Interviewer: The target is HigB, the mRNA-degrading endonuclease of the HigAB toxin-antitoxin module from Pseudomonas.

Target sequence: MHLLGRDKLGPLKGRDKGLDKWIVSWVSEVIHASWNDSADLLAQFPKAQQIASGIFRFCVVTGNYMIEVRVAFPQRVALITTLITIEESNGH

Starting minibinder: MTKKEILESYMSEINSLIEQIKKVMGKDLVREAELKRERSKVLQKMAILLEENQDLFNEYEEDVIEILNKAIATN

The predicted pose of the binder on its target:
Amino acid sequence: MHLLGRDKLGPLKGRDKGLDKWIVSWVSEVIHASWNDSADLLAQFPKAQQIASGIFRFCVVTGNYMIEVRVAFPQRVALITTLITIEESNGH
Amino acid sequence: MTKKEILESYMSEINSLIEQIKKVMGKDLVREAELKRERSKVLQKMAILLEENQDLFNEYEEDVIEILNKAIATN
Repeated sequence: MHLLGRDKLGPLKGRDKGLDKWIVSWVSEVIHASWNDSADLLAQFPKAQQIASGIFRFCVVTGNYMIEVRVAFPQRVALITTLITIEESNGH
Repeated sequence: MTKKEILESYMSEINSLIEQIKKVMGKDLVREAELKRERSKVLQKMAILLEENQDLFNEYEEDVIEILNKAIATN
């Protein structure tokens, strides 16, 4: 996939070595992915959530963040729109 | 042409193709498929340009999101 909006991940970088490794791995997996539809995406990322047509949220390894991504499957485009913090949702 | 002018040309072409798709969608299946194929080519060129030019993407982010949403809605 062509991955756009990678600068949205900036606030996560440099906080934790495990998180940094997860980000590098996740970016690599998305760039090298060839998803034809939502089934391919969800098979590769079983914990991901489809919240609307072409809109997905990926769970970050710590569980405190989600990455919201817009995906155009025919065009091979994945666009990072939002970094979501889940502190209030999880009762923290 | 500057990269900005190239991007604006891609966005204009994609918007025109989206409007043409809406007119034939569900009516002329052959023409619909041809237009969708052409939109995918231009949208991939735009994505490659923006993938290589993050500062340009940051400047046009809202316009790119809008175009992507319109394309997803007519896929």

Designer: Every structure and change in binding here is a computational prediction, not an observation.

Interviewer: Would leucine in place of the binder's Gln44, with valine in place of Ala47, leave binding unaffected?

Designer: No, predicted binding drops. Position 44, in the second helix, trades the target's Gln75 for His2, while Val47 keeps His2 and adds Val77. The binder's Ser40 loses its hydrogen bond to Gln75, and Ile48 loses touch with His2. Either mutation could be responsible.

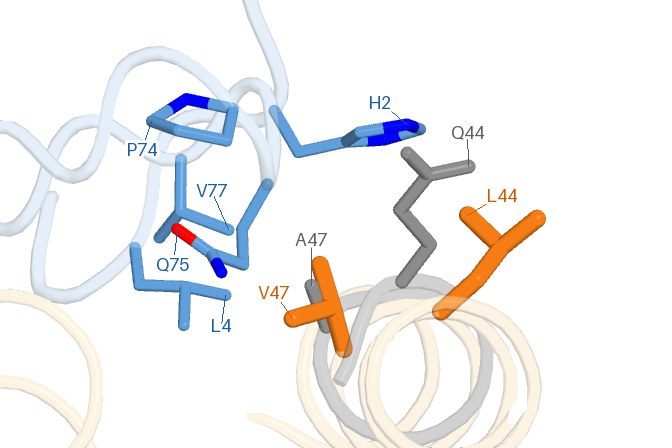
Leucine for Gln44 and valine for Ala47 near target His2, Gln75 and Val77, with old side chains gray, new ones orange and target residues blue. Each close-up shows one of several predicted models, with close polar atoms joined by dashes; only those that persist from model to model count as bonds in the text.

Interviewer: Would tyrosine in place of Phe57 make the binder better?

Designer: Probably not; it looks worse in the model. Both rings, on the third helix, rest against the target's Leu4, Gly5 and Leu79. Nearby, the binder's Ile65 gains contact with target Arg70 as Asn69 loses some. The added hydroxyl may be unwelcome in such a nonpolar patch.

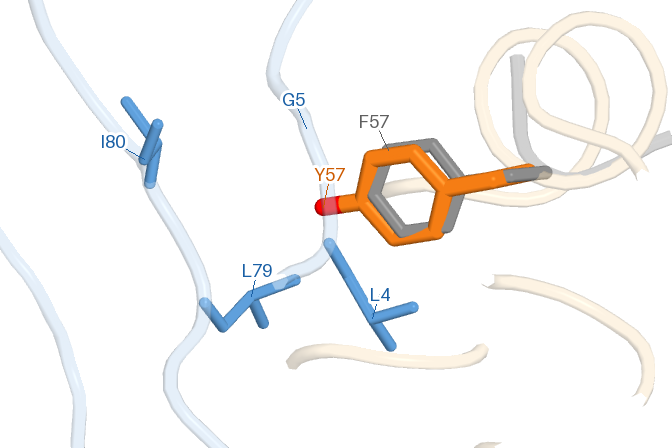
Tyrosine for Phe57 beside target Leu4, Gly5 and Leu79.

Interviewer: Rate tyrosine in place of the binder's Asn75: helps, hurts, or neutral?

Designer: It is predicted to hurt badly. This final residue only grazes the target's Pro74 and Gln75. With tyrosine, the model cannot place the binder reliably, so there are no new contacts to explain the loss.

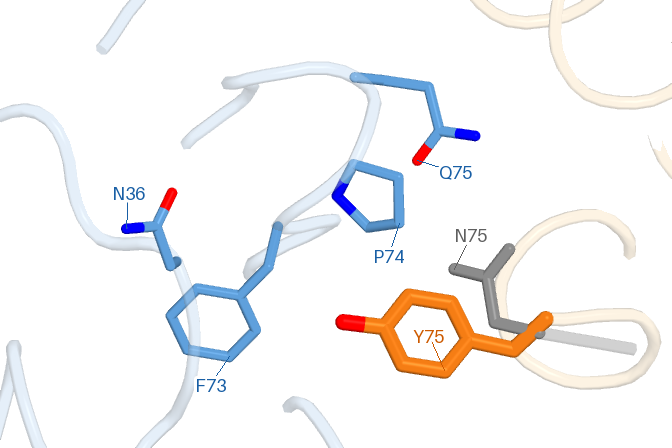
Tyrosine for binder Asn75 near target Phe73, Pro74 and Gln75.

Interviewer: Is binding indifferent to aspartate in place of Asn69?

Designer: No, predicted binding rises sharply. Asn69, on the third helix, hydrogen-bonds to the target's Arg70. Aspartate is nearly the same shape but negatively charged, and forms a salt bridge there, which likely explains the gain. The binder's Ile65 also picks up Arg70. This becomes the best design so far, and Asp69 carries forward.

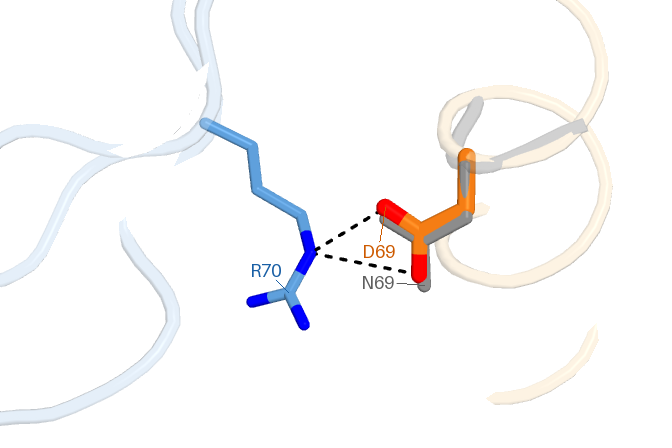
Aspartate for Asn69 beside target Arg70.

Interviewer: Would threonine in place of Ser40, with valine in place of Thr74, improve on that?

Designer: Probably not; the prediction is far worse. Thr40 keeps the hydrogen bond to the target's Gln75 and adds packing, while position 74 makes no lasting contact either way. But the binder's Ile72 loses target Val71 and Ala72, and its Asn75 loses Pro74. The end of the third helix seems to loosen, though I can't separate the mutations.

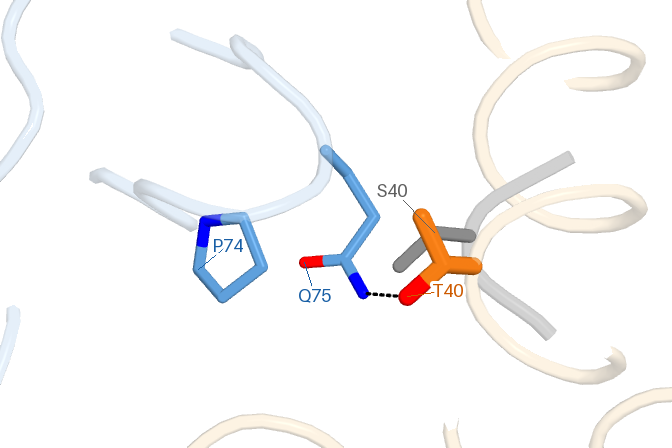
Threonine for Ser40 near target Pro74 and Gln75.

Interviewer: How do you rate glutamate in place of Asp69?

Designer: It hurts severely in the prediction. The salt bridge to the target's Arg70 survives, but the binder's Ile65 loses Arg70, and Leu68 loses target Ala72 and Val77. The extra methylene may hold the helix away, suggesting that length matters as well as charge.

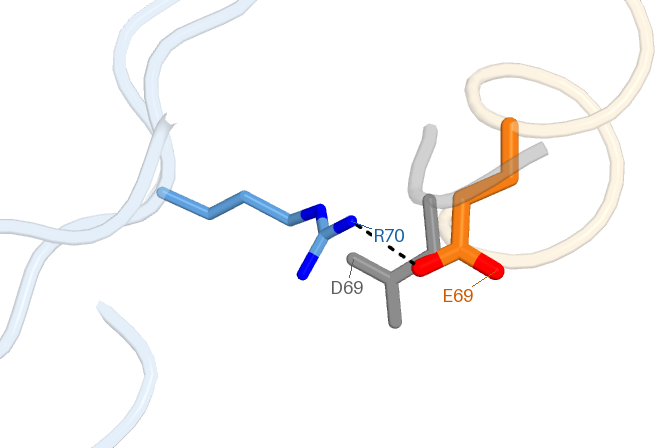
Glutamate for Asp69 beside target Arg70.

Interviewer: Is binding unchanged with asparagine in place of Ile48 and glutamine in place of Leu68?

Designer: No, computed binding falls steeply. Position 48 swaps packing against the target's His2 for a hydrogen bond. Leu68 lies against target Ala72, Val77 and Leu79; glutamine loses Ala72 but hydrogen-bonds to the backbone of Arg70 and Val77. Those bonds may not repay the cost of burying polar groups, but neither mutation is tested alone.

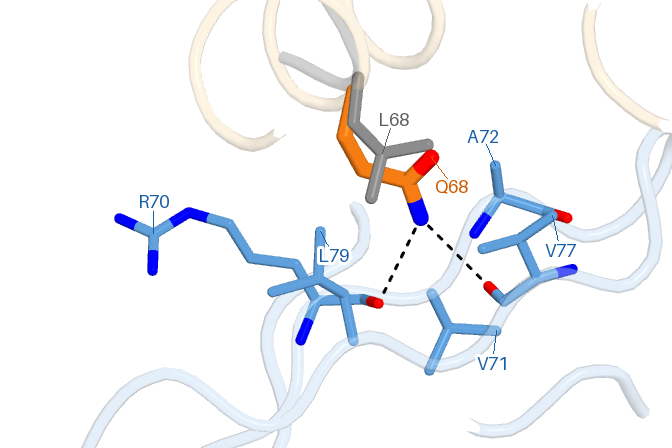
Glutamine for Leu68 among target Arg70, Ala72, Val77 and Leu79.

Interviewer: Would asparagine in place of Leu43 and tyrosine in place of Gln44 make a better candidate?

Designer: Probably not; it looks much worse in the model. Both original residues touch the target's Gln75. Asn43 still does, but Tyr44 turns to His2. The binder's Ser40 loses its hydrogen bond and Ile48 its His2 contact, as in the Leu44 candidate. A weaker hold on Gln75 is a plausible cause.

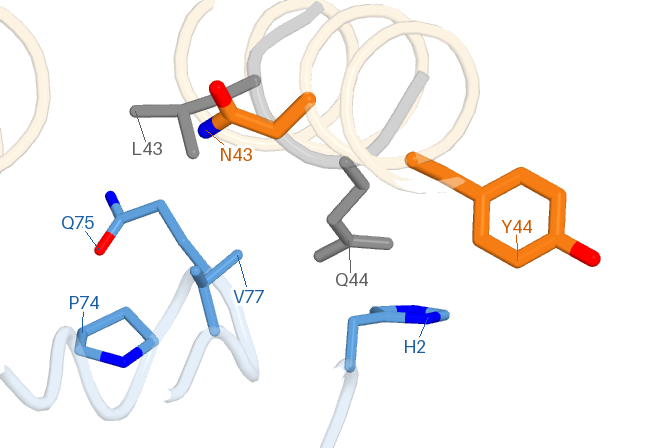
Asparagine for Leu43 and tyrosine for Gln44 near target His2 and Gln75.

Interviewer: Alanine in place of Leu50, plus serine in place of Glu61: helps, hurts, or neutral?

Designer: The pair is predicted to hurt a great deal. Leu50 nestles against the target's Leu4, which alanine scarcely reaches. Glu61 forms a salt bridge with target Lys8, and serine finds no regular partner. The binder's Leu68 gains Arg70, apparently too little compensation. Either shortened side chain could account for the drop.

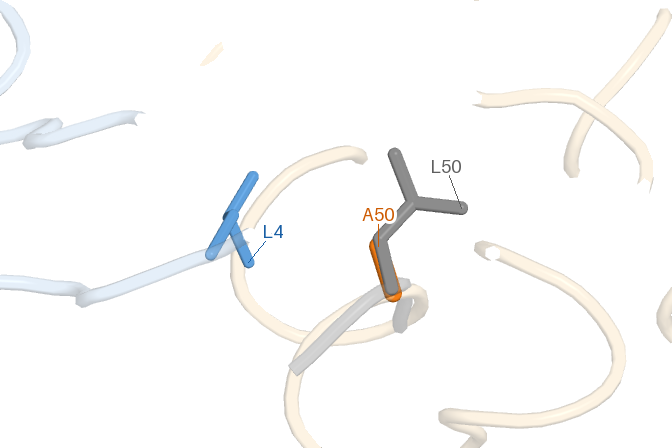
Alanine for Leu50 beside target Leu4.

Interviewer: Would binding stay the same with arginine in place of Gln44 and valine in place of Ala47?

Designer: No, it is expected to drop. Where glutamine sits against the target's Gln75, arginine only brushes it and Pro74. Val47 reaches target Leu4 and Val77 as well as His2, while the binder's Ile48 loses His2. Again the two effects are entangled.

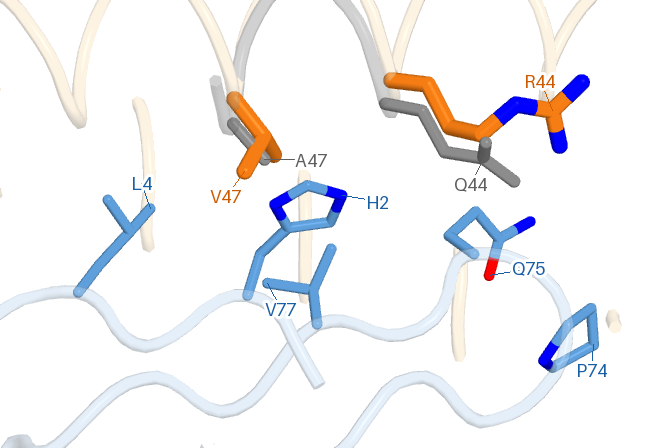
Arginine for Gln44 and valine for Ala47 near target His2, Leu4, Gln75 and Val77.

Interviewer: Would alanine in place of Ser12 improve the binder?

Designer: Probably not; the prediction is about the same. Alanine generally suits helices, but this position in the first helix has no consistent target contact with either residue. Ser12 stays.

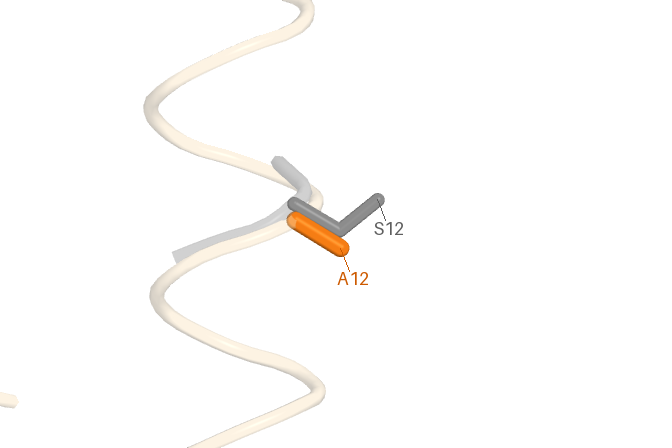
Alanine for Ser12, with no target residue close enough to be drawn.

Interviewer: What is your rating for glutamate in place of Asn15, with lysine in place of Ile48?

Designer: Neutral, as modelled. Position 15, in the first helix, doesn't engage the target before or after. Lys48 gives up most of isoleucine's contact with the target's His2, which suggests that contact is dispensable and doesn't itself explain the earlier drops. Neither mutation is kept.

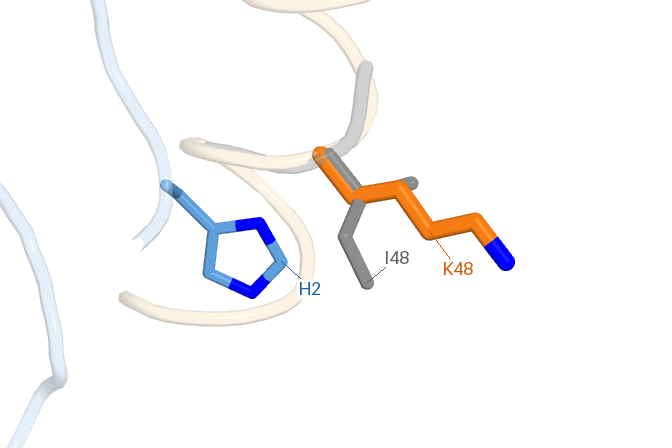
Lysine for Ile48 near target His2.

Interviewer: Is it true that lysine in place of Leu50 leaves binding unaffected?

Designer: No, predicted binding falls a long way. Lysine still touches the target's Leu4, but the binder's Glu51 loses its packing against His2 and its hydrogen bond to the backbone of Leu3. Ile48 also leaves His2. A charge beside that leucine may unseat this part of the second helix.

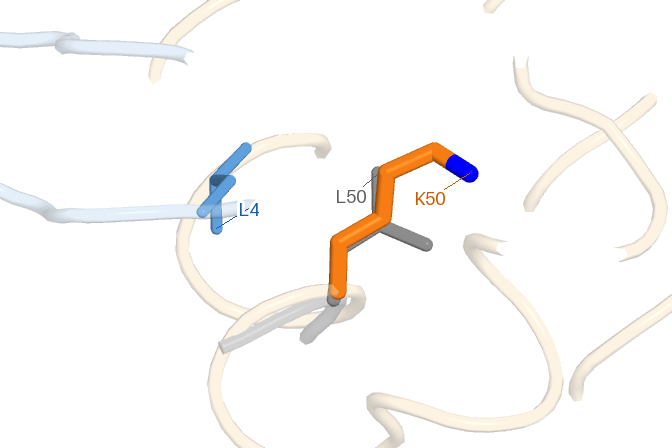
Lysine for Leu50 beside target Leu4.

Interviewer: Would lysine in place of Leu43 and leucine in place of Asn58 be an improvement?

Designer: Probably not; the computed result is far worse. Leu43 leans against the target's Gln75, and Asn58 hydrogen-bonds to target Asp7, which a leucine side chain cannot do. The model finds no trustworthy arrangement for this candidate, so the cause stays open.

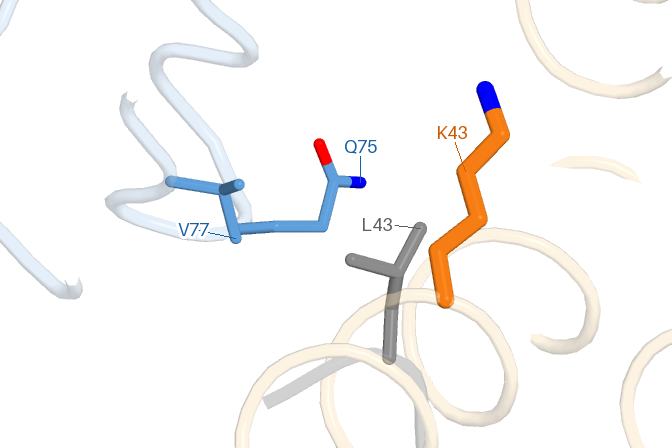
Lysine for Leu43 near target Gln75 and Val77.

Interviewer: Rate valine in place of Ala47 on its own.

Designer: It hurts heavily, by prediction. Alanine touches the target's His2; valine adds Leu4 and Val77. The binder's Glu51 gains Leu4, and Ile48 loses His2. All the Val47 candidates fare worse, and this one isolates the mutation. The branched side chain may crowd a tight spot or suit the helix poorly.

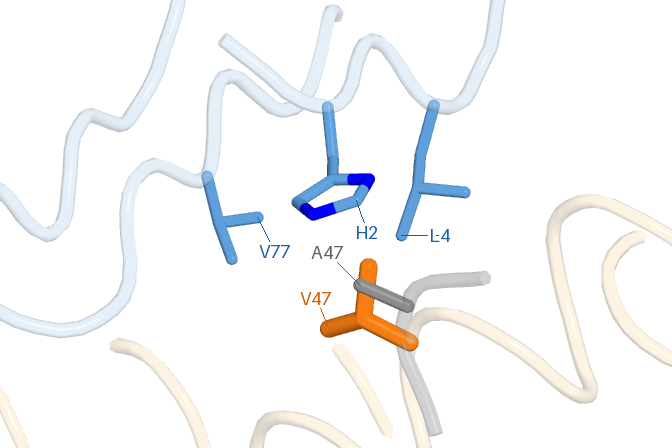
Valine for Ala47 among target His2, Leu4 and Val77.

Interviewer: Does leucine in place of Asp69 leave binding as it is?

Designer: No, modelled binding drops sharply. The salt bridge disappears, and leucine hardly meets the target's Arg70. Taken with asparagine and glutamate, this suggests the position needs both a negative charge and a short reach.

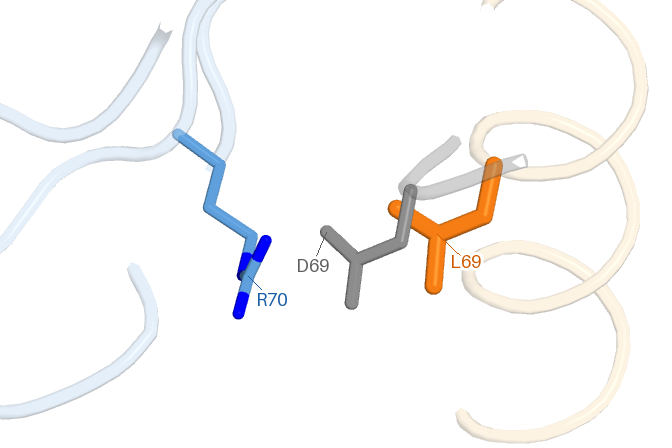
Leucine for Asp69 near target Arg70.

Interviewer: Would alanine in place of Lys23, with threonine in place of Ser40, make the binder better?

Designer: Probably, yes; the prediction improves, and both carry forward. Position 23, in the first helix, makes no sustained target contact either way. Thr40 preserves serine's hydrogen bond to the target's Gln75 and adds packing, presumably through its methyl group. That may help, but threonine is never tested alone, and it fares far worse alongside Val74, so the credit belongs to the pair.

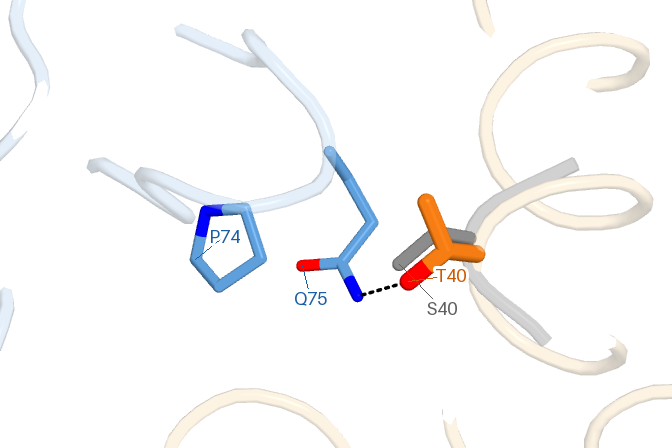
Threonine for Ser40 beside target Pro74 and Gln75.

Interviewer: Which design is best overall?

Designer: That last candidate, with Ala23, Thr40 and Asp69. It is predicted to bind far better than the starting design, with a confidently modelled interface.

Final sequence: MTKKEILESYMSEINSLIEQIKAVMGKDLVREAELKRERTKVLQKMAILLEENQDLFNEYEEDVIEILDKAIATN

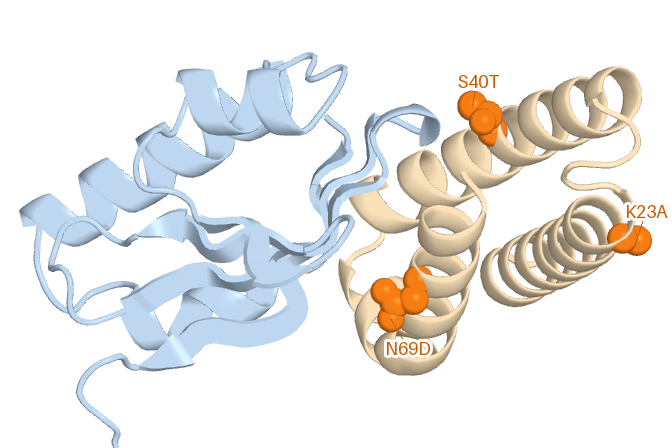
The final complex, with the target pale blue, the binder pale orange and the side chains that differ from the start as orange spheres.

Interviewer: What does this target want from a binder?

Designer: The predictions favor a close fit by the second and third helices. The clearest preference is aspartate at binder position 69, facing the target's Arg70. They also favor nonpolar side chains against the target's strands: Leu50 on Leu4, Phe57 on Leu4 and Leu79, and a small Ala47 by His2. Ile65 and Leu68 extend that surface over target Leu79, though neither is tested alone.

Around it, the favored design sets Thr40, Leu43 and Gln44 against the target's Gln75. Binder Glu51 hydrogen-bonds to target His2 and the Leu3 backbone, Asn58 to Asp7, and Glu61 pairs with Lys8. The individual worth of these contacts is unresolved, while binder positions 12, 15 and 48 appear more tolerant.

The predictions argue against valine at binder position 47, lysine at 50, tyrosine at 57 or 75, and a longer or uncharged side chain at 69. Extra contacts alone don't make a candidate better here.